# Editing a minibinder against a MYG1 family protein

The target is a MYG1 family protein from Acetobacteraceae.

Target sequence: MAKLPQLPSGSFAEMRMLMFSHDRPLQLATHSGTFHADDCLAYVVLLGALGLGLDNGTHVLLRTRDRVALDAADIVWDVGGVADEARWRFDHHQPGAPKAPNGDPLSSVGLVWRTTSPGNSLTLGQRYVRNTLAGSGFPEVADDVVARIAENVRYKFVRHVDLVDNGVERTAPTDLTALVDAFNSSWDEPSQSDPAAFEARQLAGFLRASRMVAVALEQQVEKERGTVFASQAVARAWENCRSGITGLHPDLLELPRGMPWQRTAFELALPILYVMSPEPDGRWKLQAMPAEKGSLRNRLDMPEAWRGLQDAALEQACGIPGAAFVHRSGHLAIAATRDAALAMAQACLATRPSPAEALRKAWGR

Starting binder sequence: MYTIRVEPAYSYSTGKAFLVITLDDDGRRRVRVIPVPDLRPIHELIIRVEDRELALEIAREIEAWARSL

Computed backbone of the complex, before any changes:
Amino acid sequence: MAKLPQLPSGSFAEMRMLMFSHDRPLQLATHSGTFHADDCLAYVVLLGALGLGLDNGTHVLLRTRDRVALDAADIVWDVGGVADEARWRFDHHQPGAPKAPNGDPLSSVGLVWRTTSPGNSLTLGQRYVRNTLAGSGFPEVADDVVARIAENVRYKFVRHVDLVDNGVERTAPTDLTALVDAFNSSWDEPSQSDPAAFEARQLAGFLRASRMVAVALEQQVEKERGTVFASQAVARAWENCRSGITGLHPDLLELPRGMPWQRTAFELALPILYVMSPEPDGRWKLQAMPAEKGSLRNRLDMPEAWRGLQDAALEQACGIPGAAFVHRSGHLAIAATRDAALAMAQACLATRPSPAEALRKAWGR
Amino acid sequence: MYTIRVEPAYSYSTGKAFLVITLDDDGRRRVRVIPVPDLRPIHELIIRVEDRELALEIAREIEAWARSL
């Protein structure tokens, strides 16, 4: 049995059992019967945030509506009629249940996600994200970056479960809510005729669904890690460009690798015309900045003579050894080397209209 | 003031349990992630210490304990 280390005598130390000051396995409780995506997702967040394993005996899972059992449990979600974060109670069915700051209703997972326990500055959602990052090779991500990743995951994924569960949005056939629903016992199963057999079957279904949900949530964290890291990398690349450190044309942004860059470029109002970056295969991508968010038009189109060409035909048209491909729309080019990509970018930038030409185009003449 | 945190964690993608040990020296954070075979009855722990040398000694003892699991 593992034991906490003893503290040296004569020091000021505050021993704090952040969750539960007992040596028995934690009791986590939710309702019996039919389960939904918010029940499973809340369970997964609790396990990940608290360092508990799904199938490894680190806790006792109770699926019950018995009031005595619920009162005795360490953590209760989606049942019990109480939203009280300090007591680890996360029901949302009662009148006056908490809402998000924007007025969106919360389900049990929305309540769990936002909860901060005494003595811990991270929410359970943020702890889930931090733990997932640490386990996937990113243990030293700053807390403000963890918080930003956690809010992206909350808004784009957790919130959707909250809204469907509260009837604000409809489920789609392939969304998380619909997928979890399919794990419930069917009316025609033999277990339906015996209450104990039914609840055993529902427990098994709940655990299987929770395993699927755990994989899904981890992937959302990894996806949003990539989005947030890309936002930071774009901001850093722009600072280098603006300071003149790169020596590149000020309307050309070079990134250290391919990443999502457009959203950040619009959010920061970057005055760039092209972005270039290396690809994993050693080739280089050159991309035109869209005129507006979501637009098919570019701020500066690549030369028409290049569009739709590749390899030898493109090299002949542009005069640039290593130019490999230009898309028909003129929004994307590929080059074999950085020098070729840079040469293509410089040629594109040289077609930039004068201020008089730009003004004439804006007037539609 | 120095704060030492010991927090259990689990990664579903790797199937691995670990402890996140943080020493916070007034905004300067040092983090150690130590794989452990089992998180059963490991509790979260927060220790606040005024003396730097004592904080480092406690962090070292916690790390050694975690590696012995």

All structures and outcomes described here are computed predictions, and none has been confirmed by experiment.

## 1. S11R + E44I

What happens when the binder's S11, which only grazes target G135 and E218, becomes arginine, while its E44, which rests on target M19 and pairs with R127, becomes isoleucine?

The pair is predicted to improve binding, and this candidate becomes the working design. R11 lies along target E218 and forms a salt bridge with E222. I44 gives up its charge pairing but stays against target M19 and makes a backbone hydrogen bond with L18. A long, positive side chain plausibly suits the acidic patch near binder position 11, though neither edit is tested alone.

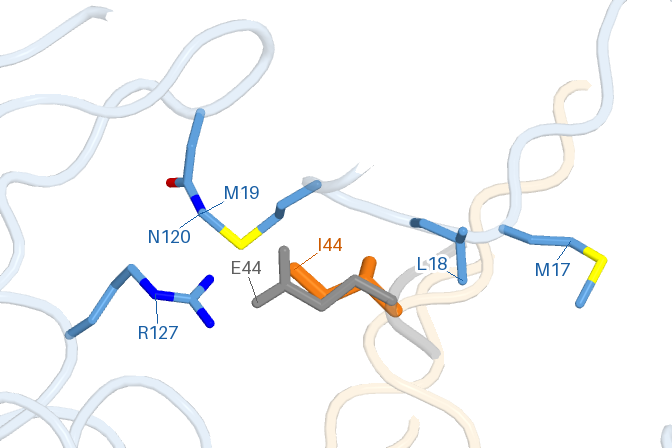
E44I beside target L18, M19 and R127, with the old side chain in gray, the new one in orange and target residues in blue. Here and below, any dashes link polar atoms that lie close in one sampled model; the text follows the consensus of the predictions, so the two can differ.

## 2. I46Y

Binder I46, in the fourth strand, is hydrogen bonded to target R16, backbone to backbone. How does tyrosine fare here?

The edit is predicted to be deleterious, so I46 stays. The candidate cannot be placed reliably on the target, leaving no new contacts to interpret. Tyrosine offers the same backbone groups, but its bulky ring may be hard to accommodate where the strands meet.

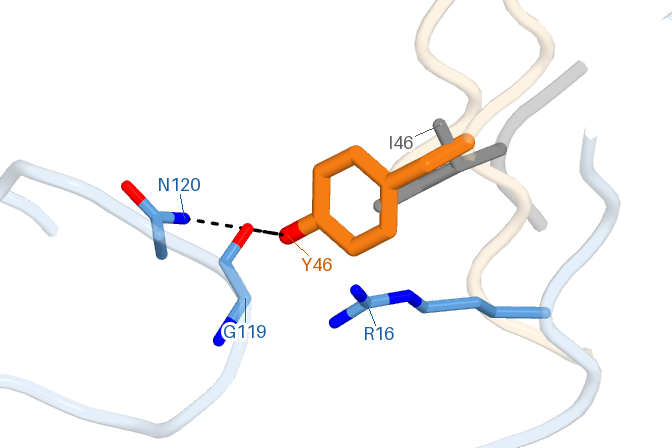
I46Y with target R16, G119 and N120.

## 3. R40K + W65E

Binder loop residue R40 touches target G57 and T58 and shares a backbone hydrogen bond with A2. In the binder's helix, W65 covers target K3, L4 and P5 and bonds to the K3 backbone. What follows if they become lysine and glutamate, respectively?

Together the edits are predicted to impair binding, and neither is kept. K40 touches target M1 instead of its former partners, and E65 retains only target P5. Binder Y12 also loses target L47 and L54. Glutamate probably cannot replace the broad ring lying against the target's N-terminal segment, although R40K may share the blame.

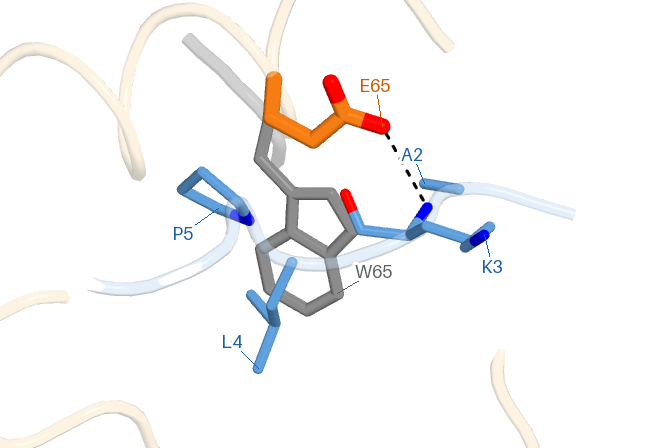
W65E alongside target A2, K3, L4 and P5.

## 4. F18V

In the binder's second strand, F18 lies against target A134 and G135. What does exchanging its ring for valine do?

This edit is predicted to be strongly deleterious, and the working design is unchanged. No dependable arrangement of the complex emerges. Alanine and glycine leave a fairly flat patch on a helix, which an aromatic ring can cover; valine, though also hydrophobic, is probably too short to do so.

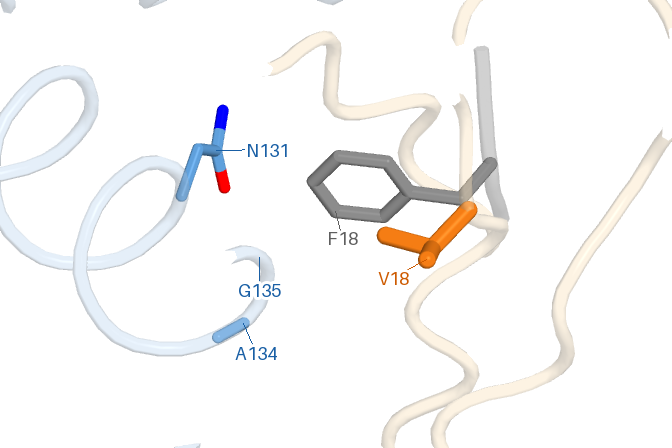
F18V near target N131, A134 and G135.

## 5. E7V + H43I + I46L + I62Y

Binder E7, in the first strand, forms salt bridges with target R127 and R130, and loop residue H43 touches target L18. Binder I46 bonds to the backbone of target R16, while helix residue I62 just brushes target P5. How does the design respond when all four change?

The combination is predicted to impair binding and is set aside. V7 has only marginal contact with target R130 and N131, as does L46 with target E14 through R16. I43 meets target L4, and Y62 rests on target P5. Losing the negative charge at position 7 is a plausible cost, but these effects cannot be separated.

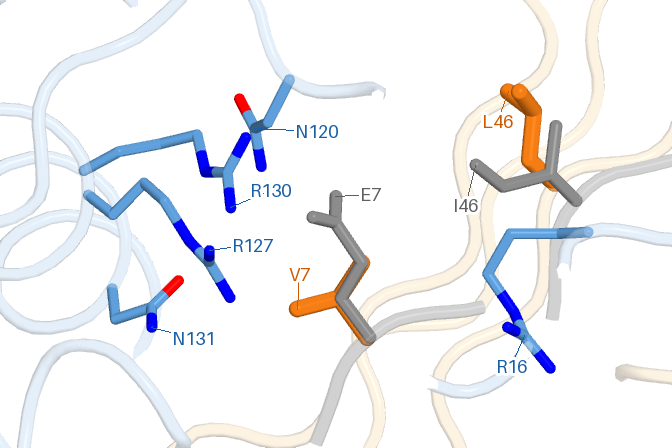
I46L and E7V with target R16, R127, R130 and N131.

## 6. V33I + I62V

V33, in the binder's third strand, sits against target A134 and P139, whereas binder I62 hardly reaches target P5. What comes of adding a carbon to the first and removing one from the second?

These small edits are predicted to impair binding severely, so both are dropped. The modelled placement is too uncertain for contacts to explain why. Crowding at position 33 and looser packing of the binder's own helix are both possible.

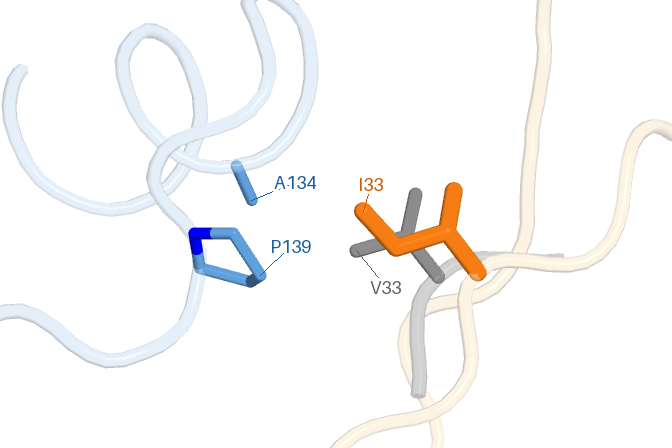
V33I next to target A134 and P139.

## 7. F18Y + I44E + I46L + L54E

Binder F18 covers target A134 and G135, and binder I44 touches target M19 while bonding to the L18 backbone. Binder I46 pairs with the backbone of target R16, and helix residue L54 contacts target P8, G10 and S11. What is the net effect of editing all four, including a return to glutamate at 44?

The set is predicted to be beneficial, and all its edits enter the working design. Y18 stays on target G135 and adds a hydrogen bond to the N131 backbone. E44 recovers its salt bridge with target R127. L46 only skims target A13 and M15, and E54 keeps just target P8. The polar contacts at 18 and 44 may outweigh losses elsewhere, but no single edit can take the credit.

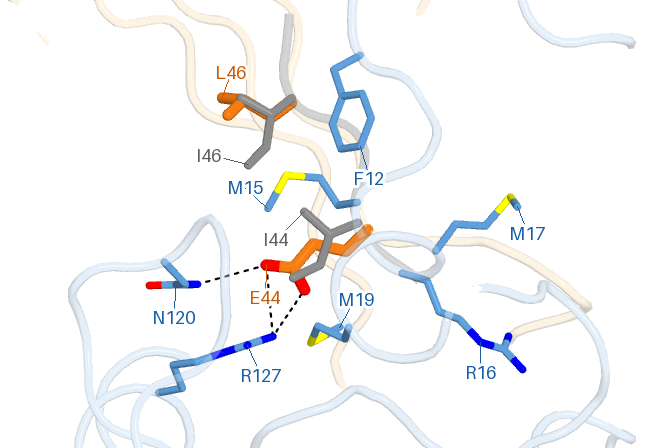
I44E and I46L among target M15, R16, M19 and R127.

## 8. S13R

Binder loop residue S13 touches target V215 and hydrogen bonds to E218 through both backbone and side chain. How does arginine compare at this acidic site?

Arginine is predicted to be highly deleterious, and serine remains. The candidate has no trustworthy position on the target. Serine's small size probably lets the loop approach target E218 closely, a geometry that a long side chain could disrupt despite its complementary charge.

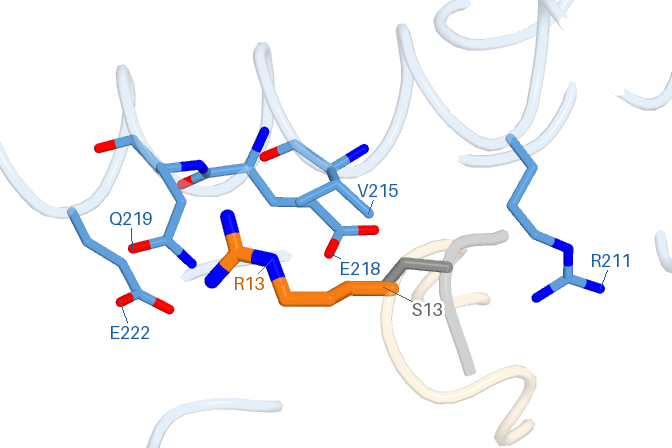
S13R laid onto the working design's pose, with target V215, E218 and E222.

## 9. A9S

In the binder's first strand, A9 rests against target N131. What difference does an added hydroxyl make?

The edit is predicted to impair binding and is not carried forward. S9 does form a hydrogen bond with the backbone of target N131. However, binder E7 loses its bond to target N120, binder Y10 leaves target G51, and binder Y12 switches backbone partners from target L207 to G48 and L52. The new bond may not repay this rearrangement or the cost of stripping water from a hydroxyl.

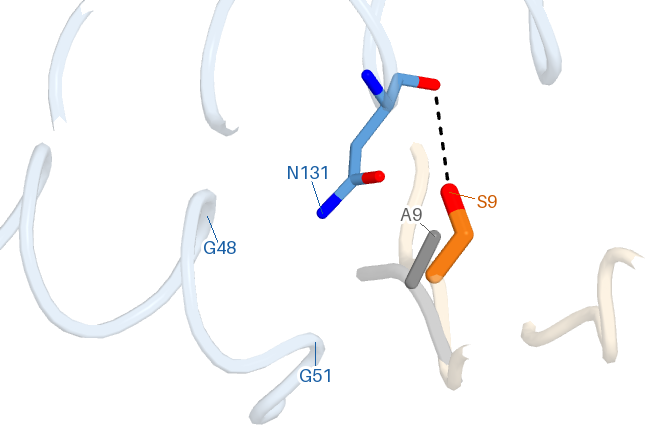
A9S with target G48, G51 and N131.

## 10. E54I

E54, in the binder's helix, touches only target P8. What happens with isoleucine in its place?

This candidate is predicted to improve binding and takes over as the working design. I54 contacts target S11 as well as P8. Elsewhere, binder P8 and Y10 gain hydrogen bonds to the backbones of target G51 and L54, respectively, while binder R11 loses its salt bridges. A nonpolar side chain likely suits the target's proline ring better than a charged one, which suggests that candidate 7 advanced in spite of L54E.

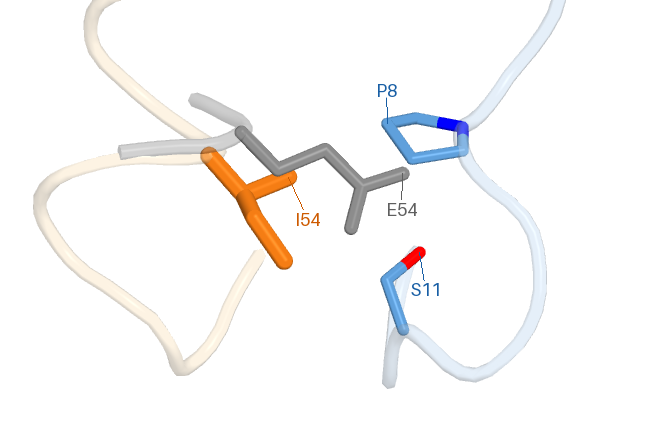
E54I beside target P8 and S11.

## 11. E7Y + Y10L + V33I + E44W

Binder E7 and E44 both hydrogen bond to target N120 and pair with target R130 and R127, respectively; E44 also holds target L18. Binder Y10, in the first strand, spreads over target L47 and G51 through L54, and binder V33 touches target A134 and P139. How does replacing all four play out?

The result is predicted to be strongly deleterious, and the working design stands. With no reliable model of the complex, the cause is open. Removing both acidic partners of the target's arginines is a reasonable suspect, as is losing the Y10 ring. V33I also appears in candidate 6, but never alone.

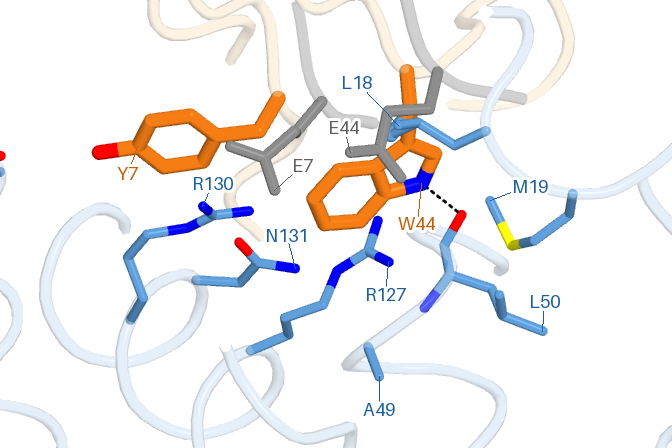
E44W and E7Y with target L18, M19, R127 and R130.

## 12. Y18E + V31L

Binder Y18 lies on target N131 and G135 and bonds to the N131 backbone. Third-strand V31 contacts target P139 and E140, with its backbone bonding to the latter. What do glutamate at 18 and leucine at 31 bring?

They are predicted to impair binding greatly, and neither is retained. Where this candidate would sit is unclear. The outcome agrees with F18V in suggesting that position 18 needs a ring, although V31L could contribute.

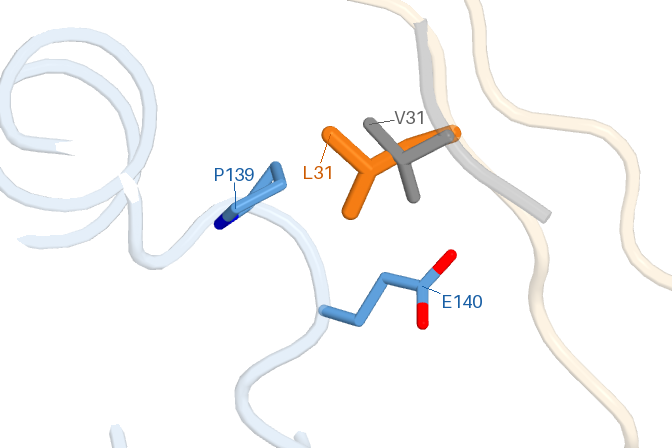
V31L laid onto the working design's pose, near target P139 and E140.

## 13. L45W + V49M

Along the binder's fourth strand, L45 touches target L4 and M17, and V49 touches target A13. What is the effect of enlarging both?

The larger pair is predicted to be severely deleterious and is discarded. No convincing docked structure results. Extra bulk may keep this strand from lying close enough to the target's strand for their backbones to pair.

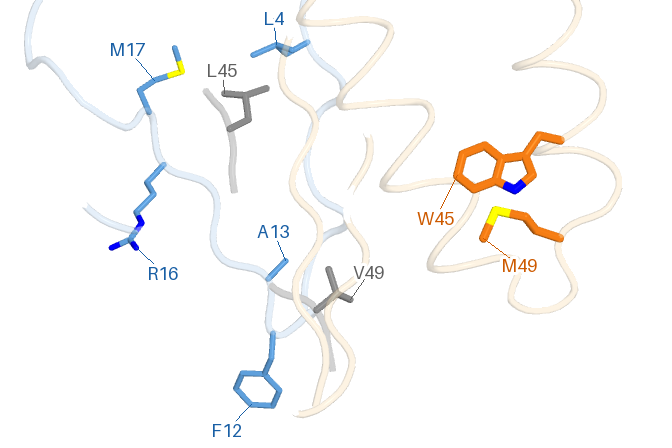
L45W and V49M laid onto the working design's pose, with target L4, A13 and M17.

## 14. E7M + E50T

Binder E7 bonds to target N120 and pairs with R130, while binder loop residue E50 leans on target F12. What if both lose their charge?

The edits are predicted to impair binding sharply, so both glutamates stay. M7 touches target R130 without the polar interactions, and T50 has no consistent partner. Binder R5, P8 and Y10 also lose contacts. As in candidates 5 and 11, removing E7 accompanies a setback, which suggests that its charge matters, though it is never edited alone.

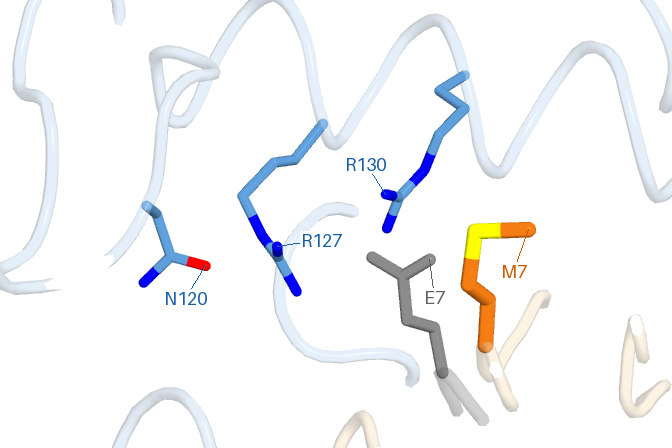
E7M with target N120, R127 and R130.

## The resulting design

Candidate 10 is the best overall. It differs from the start by S11R + F18Y + I46L + L54I, which together are predicted to improve binding greatly, and its interface is modelled with confidence.

Final binder sequence: MYTIRVEPAYRYSTGKAYLVITLDDDGRRRVRVIPVPDLRPIHELLIRVEDREIALEIAREIEAWARSL

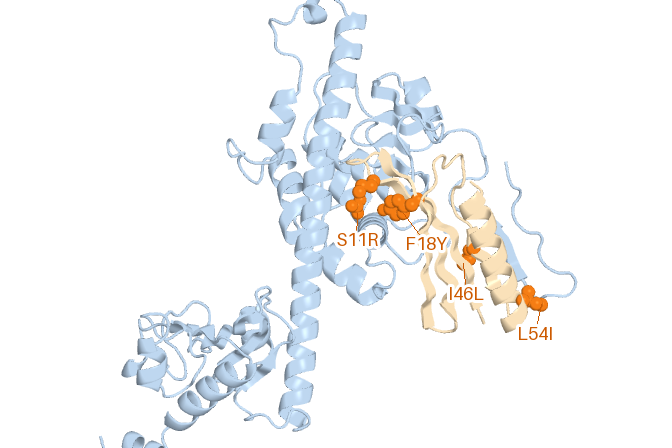
The whole final complex, with the target in pale blue, the binder in pale orange and side chains that differ from the start as orange spheres.

## What does this target want from a binder?

The predictions favor an aromatic ring at binder position 18 against target G135, a small hydrogen-bonding serine at 13 beside target E218, alanine over serine at 9, and nonpolar isoleucine over glutamate at 54 against target P8. At 46, they prefer an aliphatic side chain to tyrosine. Single edits support each of these preferences.

Combined edits point, less firmly, to glutamates at binder positions 7 and 44 facing target R130 and R127, arginine at 11 near target E218, and tryptophan at 65 over the target's N-terminal segment. The modelled interface also rests on binder Y10 and Y12 around target L47 and L54, and on backbone pairing of binder residues 44, 46 and 48 with target L18, R16 and E14.

The predictions disfavor removing those rings or acidic groups, and they argue for caution with extra bulk at binder positions 13, 31, 33, 45, 46 and 49, since every candidate that enlarges one of them is predicted to impair binding.